# Helix Substitutions in a Designed Minibinder Against the Ribonuclease VapC

The target is the ribonuclease VapC from a Solirubrobacterales bacterium.

Target sequence: MIVVDSSVWIDFLRQAGTPQESELVELAGSDHDVALTGSILTEVLRGCDSDSEAEQIGQHLLNFTVLEPESELEYLRAAQVFREARSRGVTVHGLGDLLVASACLSKDAWLLHNDRDFDNLAAVSDLKIWKPTA

Starting binder sequence: DQLLALIEILKIIAEFFKKDSEEKVARGEDVGLNARRVVETAQLIKMIERFADAHKKRPHPKDAQVLAELQEIFRQIQQ

A model of the two together, with the target as the first chain:
Amino acid sequence: MIVVDSSVWIDFLRQAGTPQESELVELAGSDHDVALTGSILTEVLRGCDSDSEAEQIGQHLLNFTVLEPESELEYLRAAQVFREARSRGVTVHGLGDLLVASACLSKDAWLLHNDRDFDNLAAVSDLKIWKPTA
Amino acid sequence: DQLLALIEILKIIAEFFKKDSEEKVARGEDVGLNARRVVETAQLIKMIERFADAHKKRPHPKDAQVLAELQEIFRQIQQ
């Protein structure tokens, strides 16, 4: 399972030309289970310019696996991840990033992202980062 | 089908690019340099629509040829 962060989805929607966008296309054509969280879905769709755009894009995003928290323990893990990273000199700046990291750790999933906070967090945690092949 | 979902999203994005290009032409903005982009965007939309229609009839997430064609369309939009 590869969770694709909102940073990659947003760049894909903007056609920014990043390696992570190309990797998303490759993964979608593979046997890999491409997933997102409810918070990622919200972050992507809140950036749409109209309700019509959000509805159309959202319908297709819901064809990917959408991870829901298994229990409140996932939120407690997110808070623990923040404290552990801070004790090692890493500050994660977004609550969304902590929730994504906690979801990935809970599912033992890989994360495809374009946000330095995840690389910094992975250096001090068990978070697995999916690297683009090209 | 994950690949089909991306194709449909790419189709939506291509229509937004087309609409933006047409609005610029209608306002007389960037006519000289953007006339080529309007034609290229319309051609890309047609390619994406054909690709999406063909893939809906035969979804094949492991088809390296289908994936390579989608990657080429994706690359052309980013230019």

Every structure and every binding outcome below is computed; no laboratory measurement of affinity supports any of them.

## 1. L6F, P61E, Q71E

The starting design is the first parent sequence. Its L6, on helix 1, packs against the target's W9, F12, L24, V25, A28 and F64. On helix 3, Q71 hydrogen-bonds to the target's E26, while P61, in a loop, has no steady target contact. The substitutions are L6→F, P61→E and Q71→E.

Predicted affinity is essentially unchanged, and the parent sequence stays. F6 keeps most of the nonpolar contacts but loses W9; E71 loses its hydrogen bond, and E61 gains nothing. The pose also shifts, bringing the binder's M47 against V25 and R50 against S22. Glutamate at 71 probably suits E26 poorly, since both carry negative charge, and the new contacts may offset that loss.

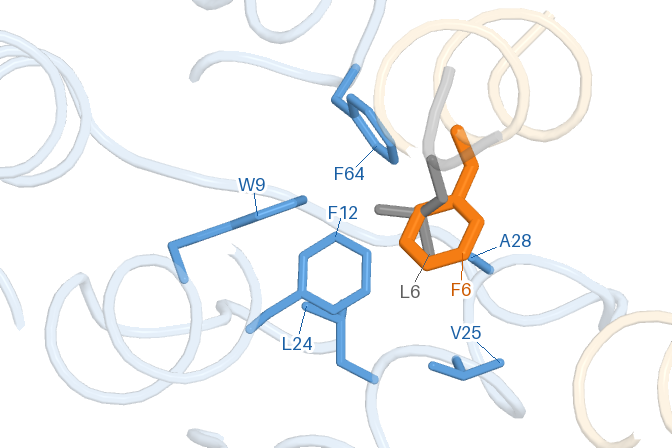
Close-up of L6→F, with the old side chain in gray, the new one in orange and the target's W9, F12, L24, V25, A28 and F64 in blue. In every panel, a dashed line is a polar contact in that particular model; the text counts only contacts that most of the models share.

## 2. L6G, K46D

Here L6→G removes the whole side chain that sits among the target's W9, F12, L24, V25, A28 and F64. K46→D reverses a charge on helix 2, at a position without steady target contact.

Computed binding goes up by a large margin, and both substitutions enter the parent sequence. G6 only grazes F12 and F64, and D46 still touches nothing on the target. The pose shifts, however: on helix 3, A64 now packs against V25, and Q71 reaches F12 and hydrogen-bonds to Q15. These new helix 3 contacts may contribute, but the contacts do not fully explain the gain, nor do they separate the two substitutions.

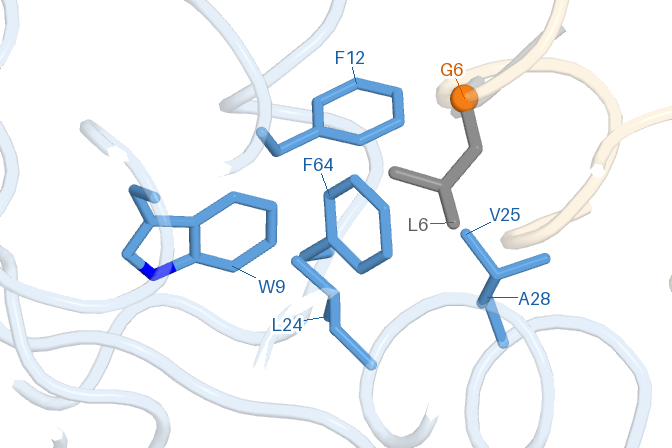
Close-up of L6→G beside the target's W9, F12, L24, V25, A28 and F64.

## 3. L3W, I9Y, F16V

All three substitutions lie on helix 1. L3 packs on the target's A28 and G29 and shares a backbone-to-backbone hydrogen bond with A28. I9 packs on F12, H60 and L61, and F16 on S52 and E53. The variant carries L3→W, I9→Y and F16→V.

It is predicted to diminish binding severely, so the parent sequence is kept. The model finds no reliable placement for the variant, leaving no new contacts to interpret. Two larger side chains and one smaller one may together spoil the fit of helix 1, though their effects cannot be separated.

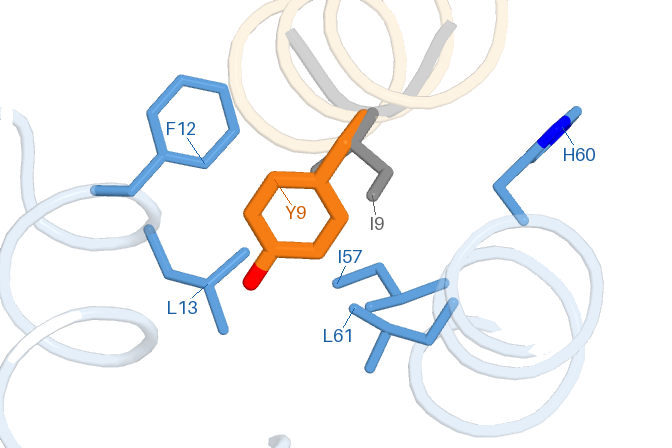
Close-up of I9→Y, laid onto the earlier design's pose, with the target's F12, L13, I57, H60 and L61.

## 4. A5S, F16Y, A68L

A5 packs on the target's F64, and F16 on S52 and E53, both from helix 1. A68, on helix 3, has no steady target contact. The substitutions are A5→S, F16→Y and A68→L.

The modelled interaction gets plainly stronger, and all three become part of the parent sequence. S5 hydrogen-bonds to N63 and touches H60 and F64. Y16 hydrogen-bonds to S52, Q56 and the backbone of E53, while L68 packs on S22 and V25. A likely reason is that the two added hydroxyls meet polar partners while leucine extends the nonpolar contact, but the shares are unknown.

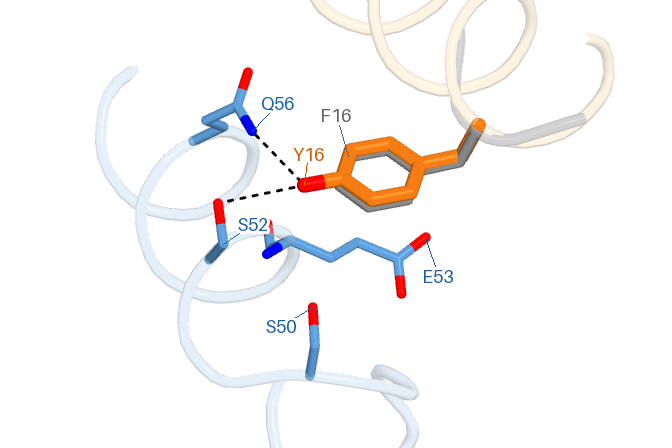
Close-up of F16→Y with the target's S50, S52, E53 and Q56.

## 5. Q2L, Y16Q, L68N, Q71Y

The side chain of Q2, on helix 1, hydrogen-bonds to the backbone of the target's H32 and V34 and packs on A28, V34 and F64. Y16 bonds to S52, Q56 and E53; L68 packs on S22 and V25; Q71 packs on F12 and Q15 and bonds to Q15 and E21. The variant combines Q2→L, Y16→Q, L68→N and Q71→Y.

It scores far below the parent sequence, which remains in place. L2 keeps the packing but not the hydrogen bonds, Q16 hardly meets E53, and Y71 loses its polar links. N68 gains a bond to E26, while the binder's R75 loses its salt bridge with E21. The broad loss of polar contacts probably matters, without pointing to one substitution.

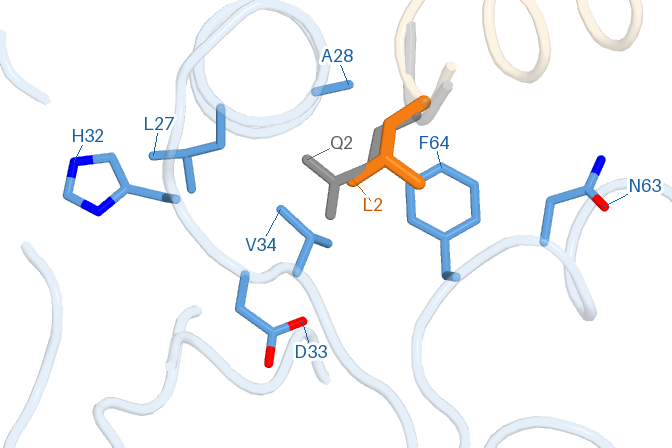
Close-up of Q2→L with the target's L27, A28, H32, D33, V34, N63 and F64.

## 6. I13Q, F74L

I13, on helix 1, packs on the target's L13; F74, on helix 3, packs on Q15. The substitutions are I13→Q and F74→L.

Predicted affinity decreases greatly, and the parent sequence is unchanged. No dependable pose emerges, so the new contacts are unknown. Leucine lacks the flat aromatic ring of phenylalanine, which may weaken the packing near Q15, but I13→Q could equally be responsible.

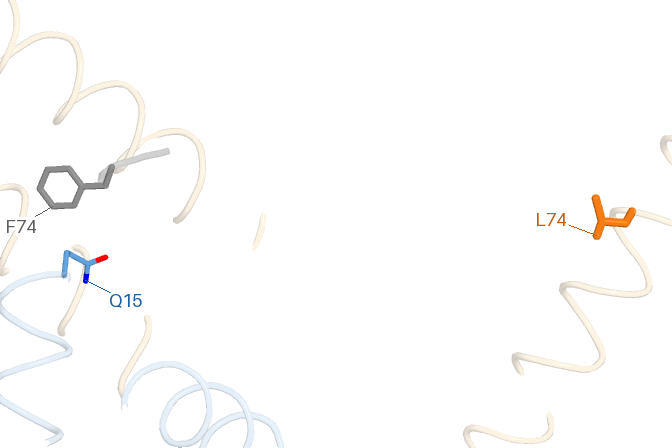
Close-up of F74→L, laid onto the earlier design's pose, with the target's Q15.

## 7. L68I, F74P

Both positions are on helix 3: L68 packs on the target's S22 and V25, and F74 on Q15. This variant has L68→I and F74→P.

Computed binding goes down sharply, leaving the parent sequence as it was. I68 touches V25 and E26 rather than S22, and P74 still meets Q15. Elsewhere, Y16 loses its bond to S52 and Q71 its bond to Q15. Proline fits poorly inside helices, so it may disturb helix 3, although the isoleucine cannot be ruled out.

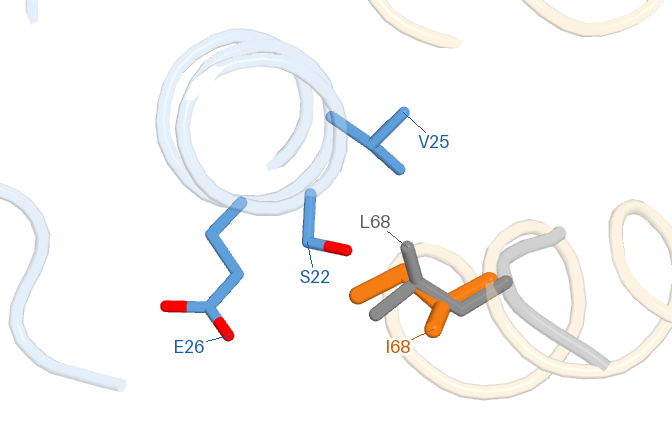
Close-up of L68→I with the target's S22, V25 and E26.

## 8. S5H, I12M

On helix 1, S5 hydrogen-bonds to the target's N63 and packs on H60 and F64, while I12 packs on Q56 and I57. The substitutions are S5→H and I12→M.

The variant is predicted to diminish binding by a wide margin and is not carried forward. H5 bonds to H60 instead and packs on N63 and F64; M12 keeps its neighbors and adds H60. Meanwhile, I9 loses L61, and Y16 loses its bonds to S52 and the backbone of E53. Histidine is much bulkier than serine and may push helix 1 out of place.

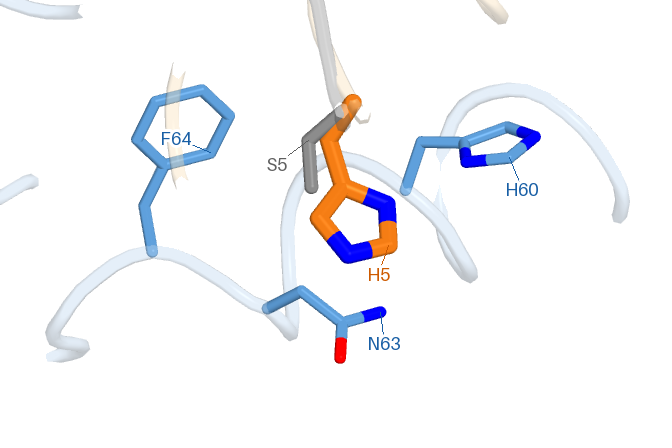
Close-up of S5→H with the target's H60, N63 and F64.

## 9. E8Y, I9V, I13M

Three neighbors on helix 1 change: E8, which packs on the target's H60; I9, which packs on F12, H60 and L61; and I13, which packs on L13. They become Y8, V9 and M13.

Against the parent sequence, which stays, the modelled interaction gets far weaker. Y8 still meets H60, V9 no longer reaches L61, and M13 adds I57. On helix 3, Q71 loses its bond to Q15, and R75 its salt bridge with E21. Valine is shorter than isoleucine, which fits the lost L61 contact, but the other two substitutions may also contribute.

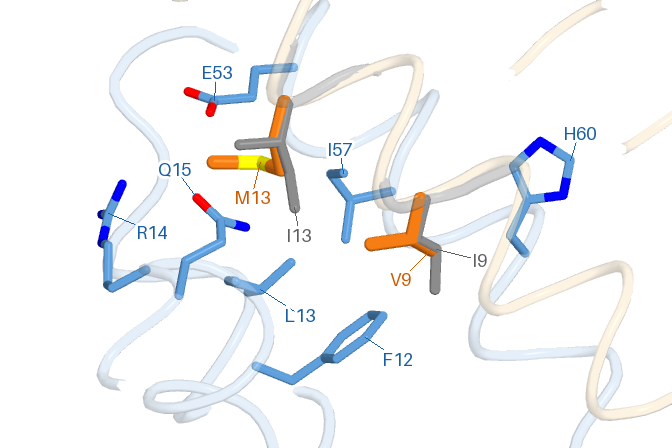
Close-up of I9→V and I13→M with the target's F12, L13, R14, Q15, E53, I57 and H60.

## 10. L68A, R75K

L68 packs on the target's S22 and V25. R75, also on helix 3, packs on Q15 and G17 and forms a salt bridge with E21. The substitutions are L68→A and R75→K.

Predicted affinity falls steeply, so neither is adopted. A68 has no steady target contact, and K75 merely brushes Q15 and G17, without the salt bridge. Alanine is probably too small to replace leucine's packing; how much the lysine adds to the loss is unclear.

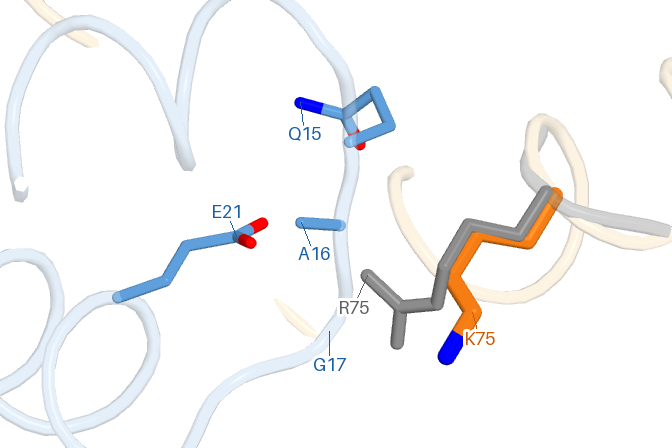
Close-up of R75→K with the target's Q15, A16, G17 and E21.

## 11. L3N, L67M

L3 packs on the target's A28 and G29 and pairs with A28 through its backbone. L67, on helix 3, packs on V25. The variant carries L3→N and L67→M.

It scores far below the parent sequence, which is retained. The predicted complex is too uncertain to show what replaces the old contacts. Asparagine is polar where leucine was nonpolar, a plausible cause, though L67→M is not tested separately.

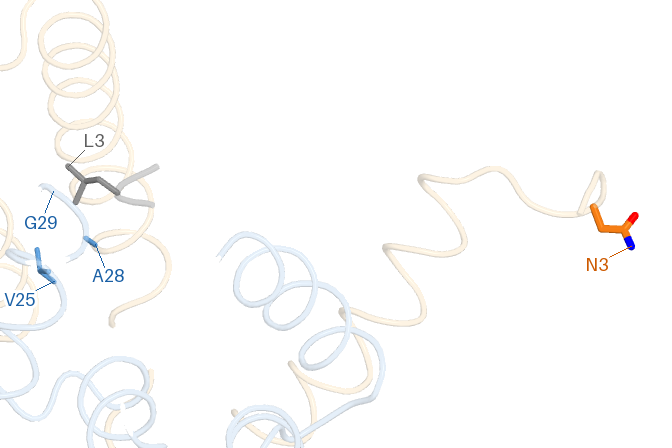
Close-up of L3→N, laid onto the earlier design's pose, with the target's V25, A28 and G29.

## 12. S5H, E8S, R75H

S5 bonds to the target's N63 and packs on H60 and F64; E8 packs on H60; R75 packs on Q15 and G17 and pairs with E21. The substitutions are S5→H, E8→S and R75→H.

Computed binding goes down, plainly rather than drastically, and the parent sequence holds. H5 bonds to H60 while packing on H60, N63 and F64. S8 still meets H60, but H75 scarcely reaches Q15. Histidine's bulk at position 5 may again be unfavorable, alongside the lost salt bridge.

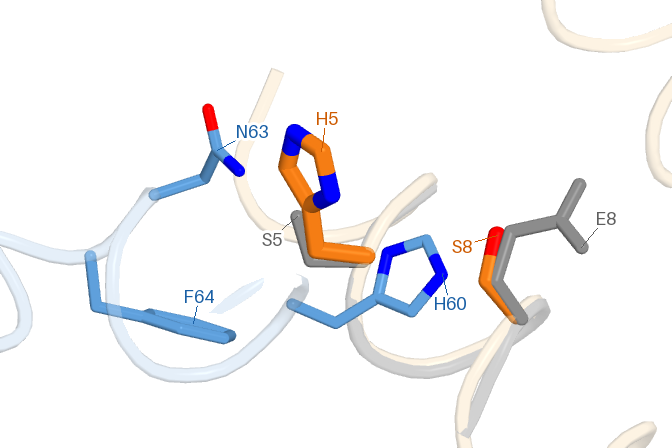
Close-up of S5→H and E8→S with the target's H60, N63 and F64.

## 13. Q2M, L68R, R75V

Q2 bonds to the backbone of the target's H32 and V34 and packs on A28, V34 and F64. L68 packs on S22 and V25, and R75 pairs with E21 beside Q15 and G17. They change to M2, R68 and V75.

The variant is predicted to weaken binding greatly and is set aside. M2 retains the packing alone, and V75 just grazes Q15. R68 keeps S22 and V25 and gains a salt bridge with E26, yet this does not rescue the prediction. Methionine cannot replace glutamine's side-chain hydrogen bonds, which may be part of the cause.

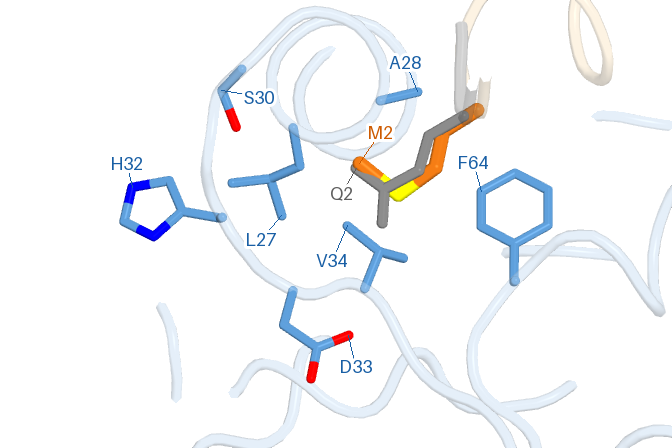
Close-up of Q2→M with the target's L27, A28, S30, H32, D33, V34 and F64.

## 14. L3S, Y16V, Q71N, R75N

L3 packs on the target's A28 and G29, Y16 bonds to S52, Q56 and E53, Q71 bonds to Q15 and E21, and R75 pairs with E21. The substitutions are L3→S, Y16→V, Q71→N and R75→N.

The modelled interaction becomes much weaker, and the parent sequence stands. No trustworthy pose is available for reading new contacts. All four side chains are shorter than those they replace, so lost reach is a reasonable suspicion, but no single position can be blamed.

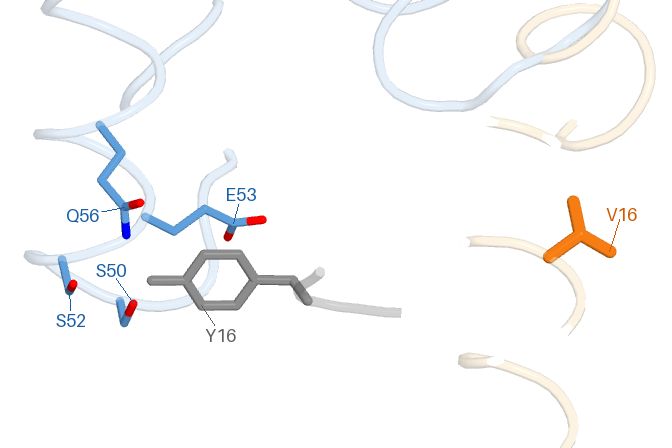
Close-up of Y16→V, laid onto the earlier design's pose, with the target's S50, S52, E53 and Q56.

## 15. G6L, L10I, I13R, Q71M

G6 grazes the target's F12 and F64, L10 grazes Q15, and I13 packs on L13, all from helix 1. Q71 packs on F12 and Q15 and bonds to Q15 and E21. The variant combines G6→L, L10→I, I13→R and Q71→M.

It is predicted to boost binding clearly, and all four substitutions join the parent sequence. L6 packs among W9, F12, L24, V25, A28 and F64; I10 meets F12; M71 packs on F12, E21 and V25. R13 forms a salt bridge with E53, while R75 loses its own with E21. More nonpolar contact and the opposite charges of R13 and E53 probably help, in unknown proportion.

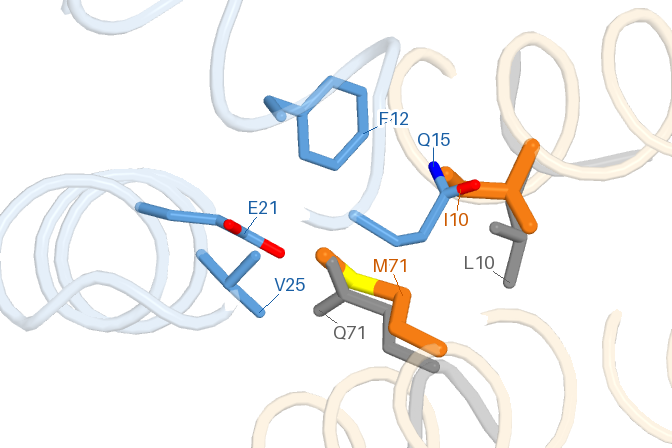
Close-up of Q71→M and L10→I with the target's F12, Q15, E21 and V25.

## 16. I9R, R13Y, A64L

I9 packs on the target's F12, H60 and L61. R13 packs on L13, bonds to its backbone and pairs with E53. On helix 3, A64 packs on V25 and E26. The substitutions are I9→R, R13→Y and A64→L.

Predicted affinity drops heavily, and the parent sequence is kept. The model gives no secure placement for the new side chains. I9→R puts a charge where a nonpolar group met F12 and L61, and may be one cause among the three.

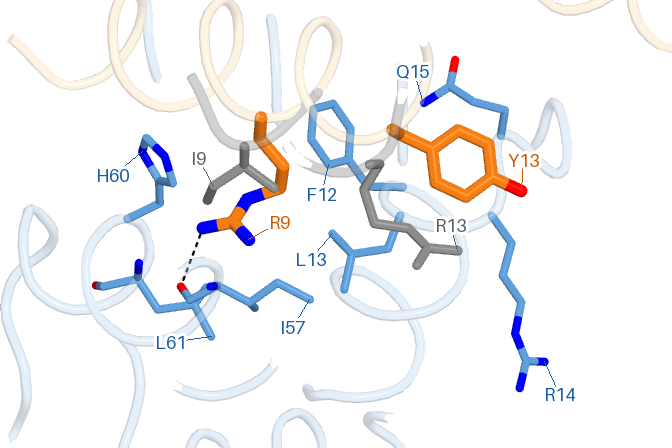
Close-up of I9→R and R13→Y with the target's F12, L13, R14, Q15, I57, H60 and L61.

## 17. Y16S, M71L

Y16 hydrogen-bonds to the target's S52, Q56 and the backbone of E53, and packs on S52 and E53. M71 packs on F12, E21 and V25. The variant carries Y16→S and M71→L.

It scores level with the parent sequence, which is left unchanged. S16 retains a hydrogen bond to E53, and L71 packs on F12 alone. Both positions keep their general character, polar at 16 and nonpolar at 71, which may explain the tolerance.

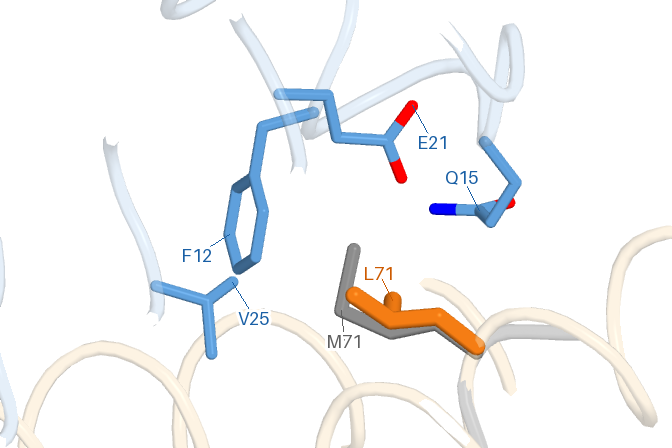
Close-up of M71→L with the target's F12, Q15, E21 and V25.

## The final design

The best-scoring design is the parent sequence set by variant 15. Relative to the start it carries A5→S, L10→I, I13→R, K46→D, F16→Y, A68→L and Q71→M; position 6 is leucine again. Its predicted binding is far stronger than that of the starting design.

Final binder sequence: DQLLSLIEIIKIRAEYFKKDSEEKVARGEDVGLNARRVVETAQLIDMIERFADAHKKRPHPKDAQVLLELMEIFRQIQQ

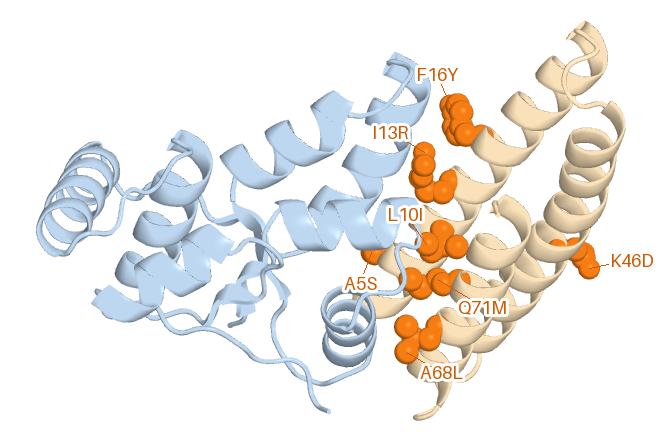
The whole final complex, with the target in pale blue, the binder in pale orange and the side chains that differ from the start as orange spheres.

## What this target wants from a binder

The predictions favor a helix 1 that presents nonpolar side chains to the target's F12, A28, L61 and F64. Positions 3 and 9 look best as leucine and isoleucine: every replacement tried there accompanies a large predicted loss, though always with other substitutions. Position 6 is less settled, because both its change to glycine and its return to leucine occur in improved combinations.

Polar groups have their own places. Glutamine at 2 can bond to the backbone of H32 and V34, and its nonpolar replacements coincide with losses. Serine suits position 5 near N63, where histidine fares worse. Arginine at 13 faces E53. Tyrosine works at 16, but serine appears tolerated.

On helix 3, leucine at 68 and phenylalanine at 74 are the safest choices, while methionine or leucine serves at 71. The salt bridge from R75 to E21 seems dispensable, since the final design lacks it. The predictions advise against proline at 74, charge at 9 and histidine at 5. Because nearly every result comes from combined substitutions, these remain preferences to test one at a time.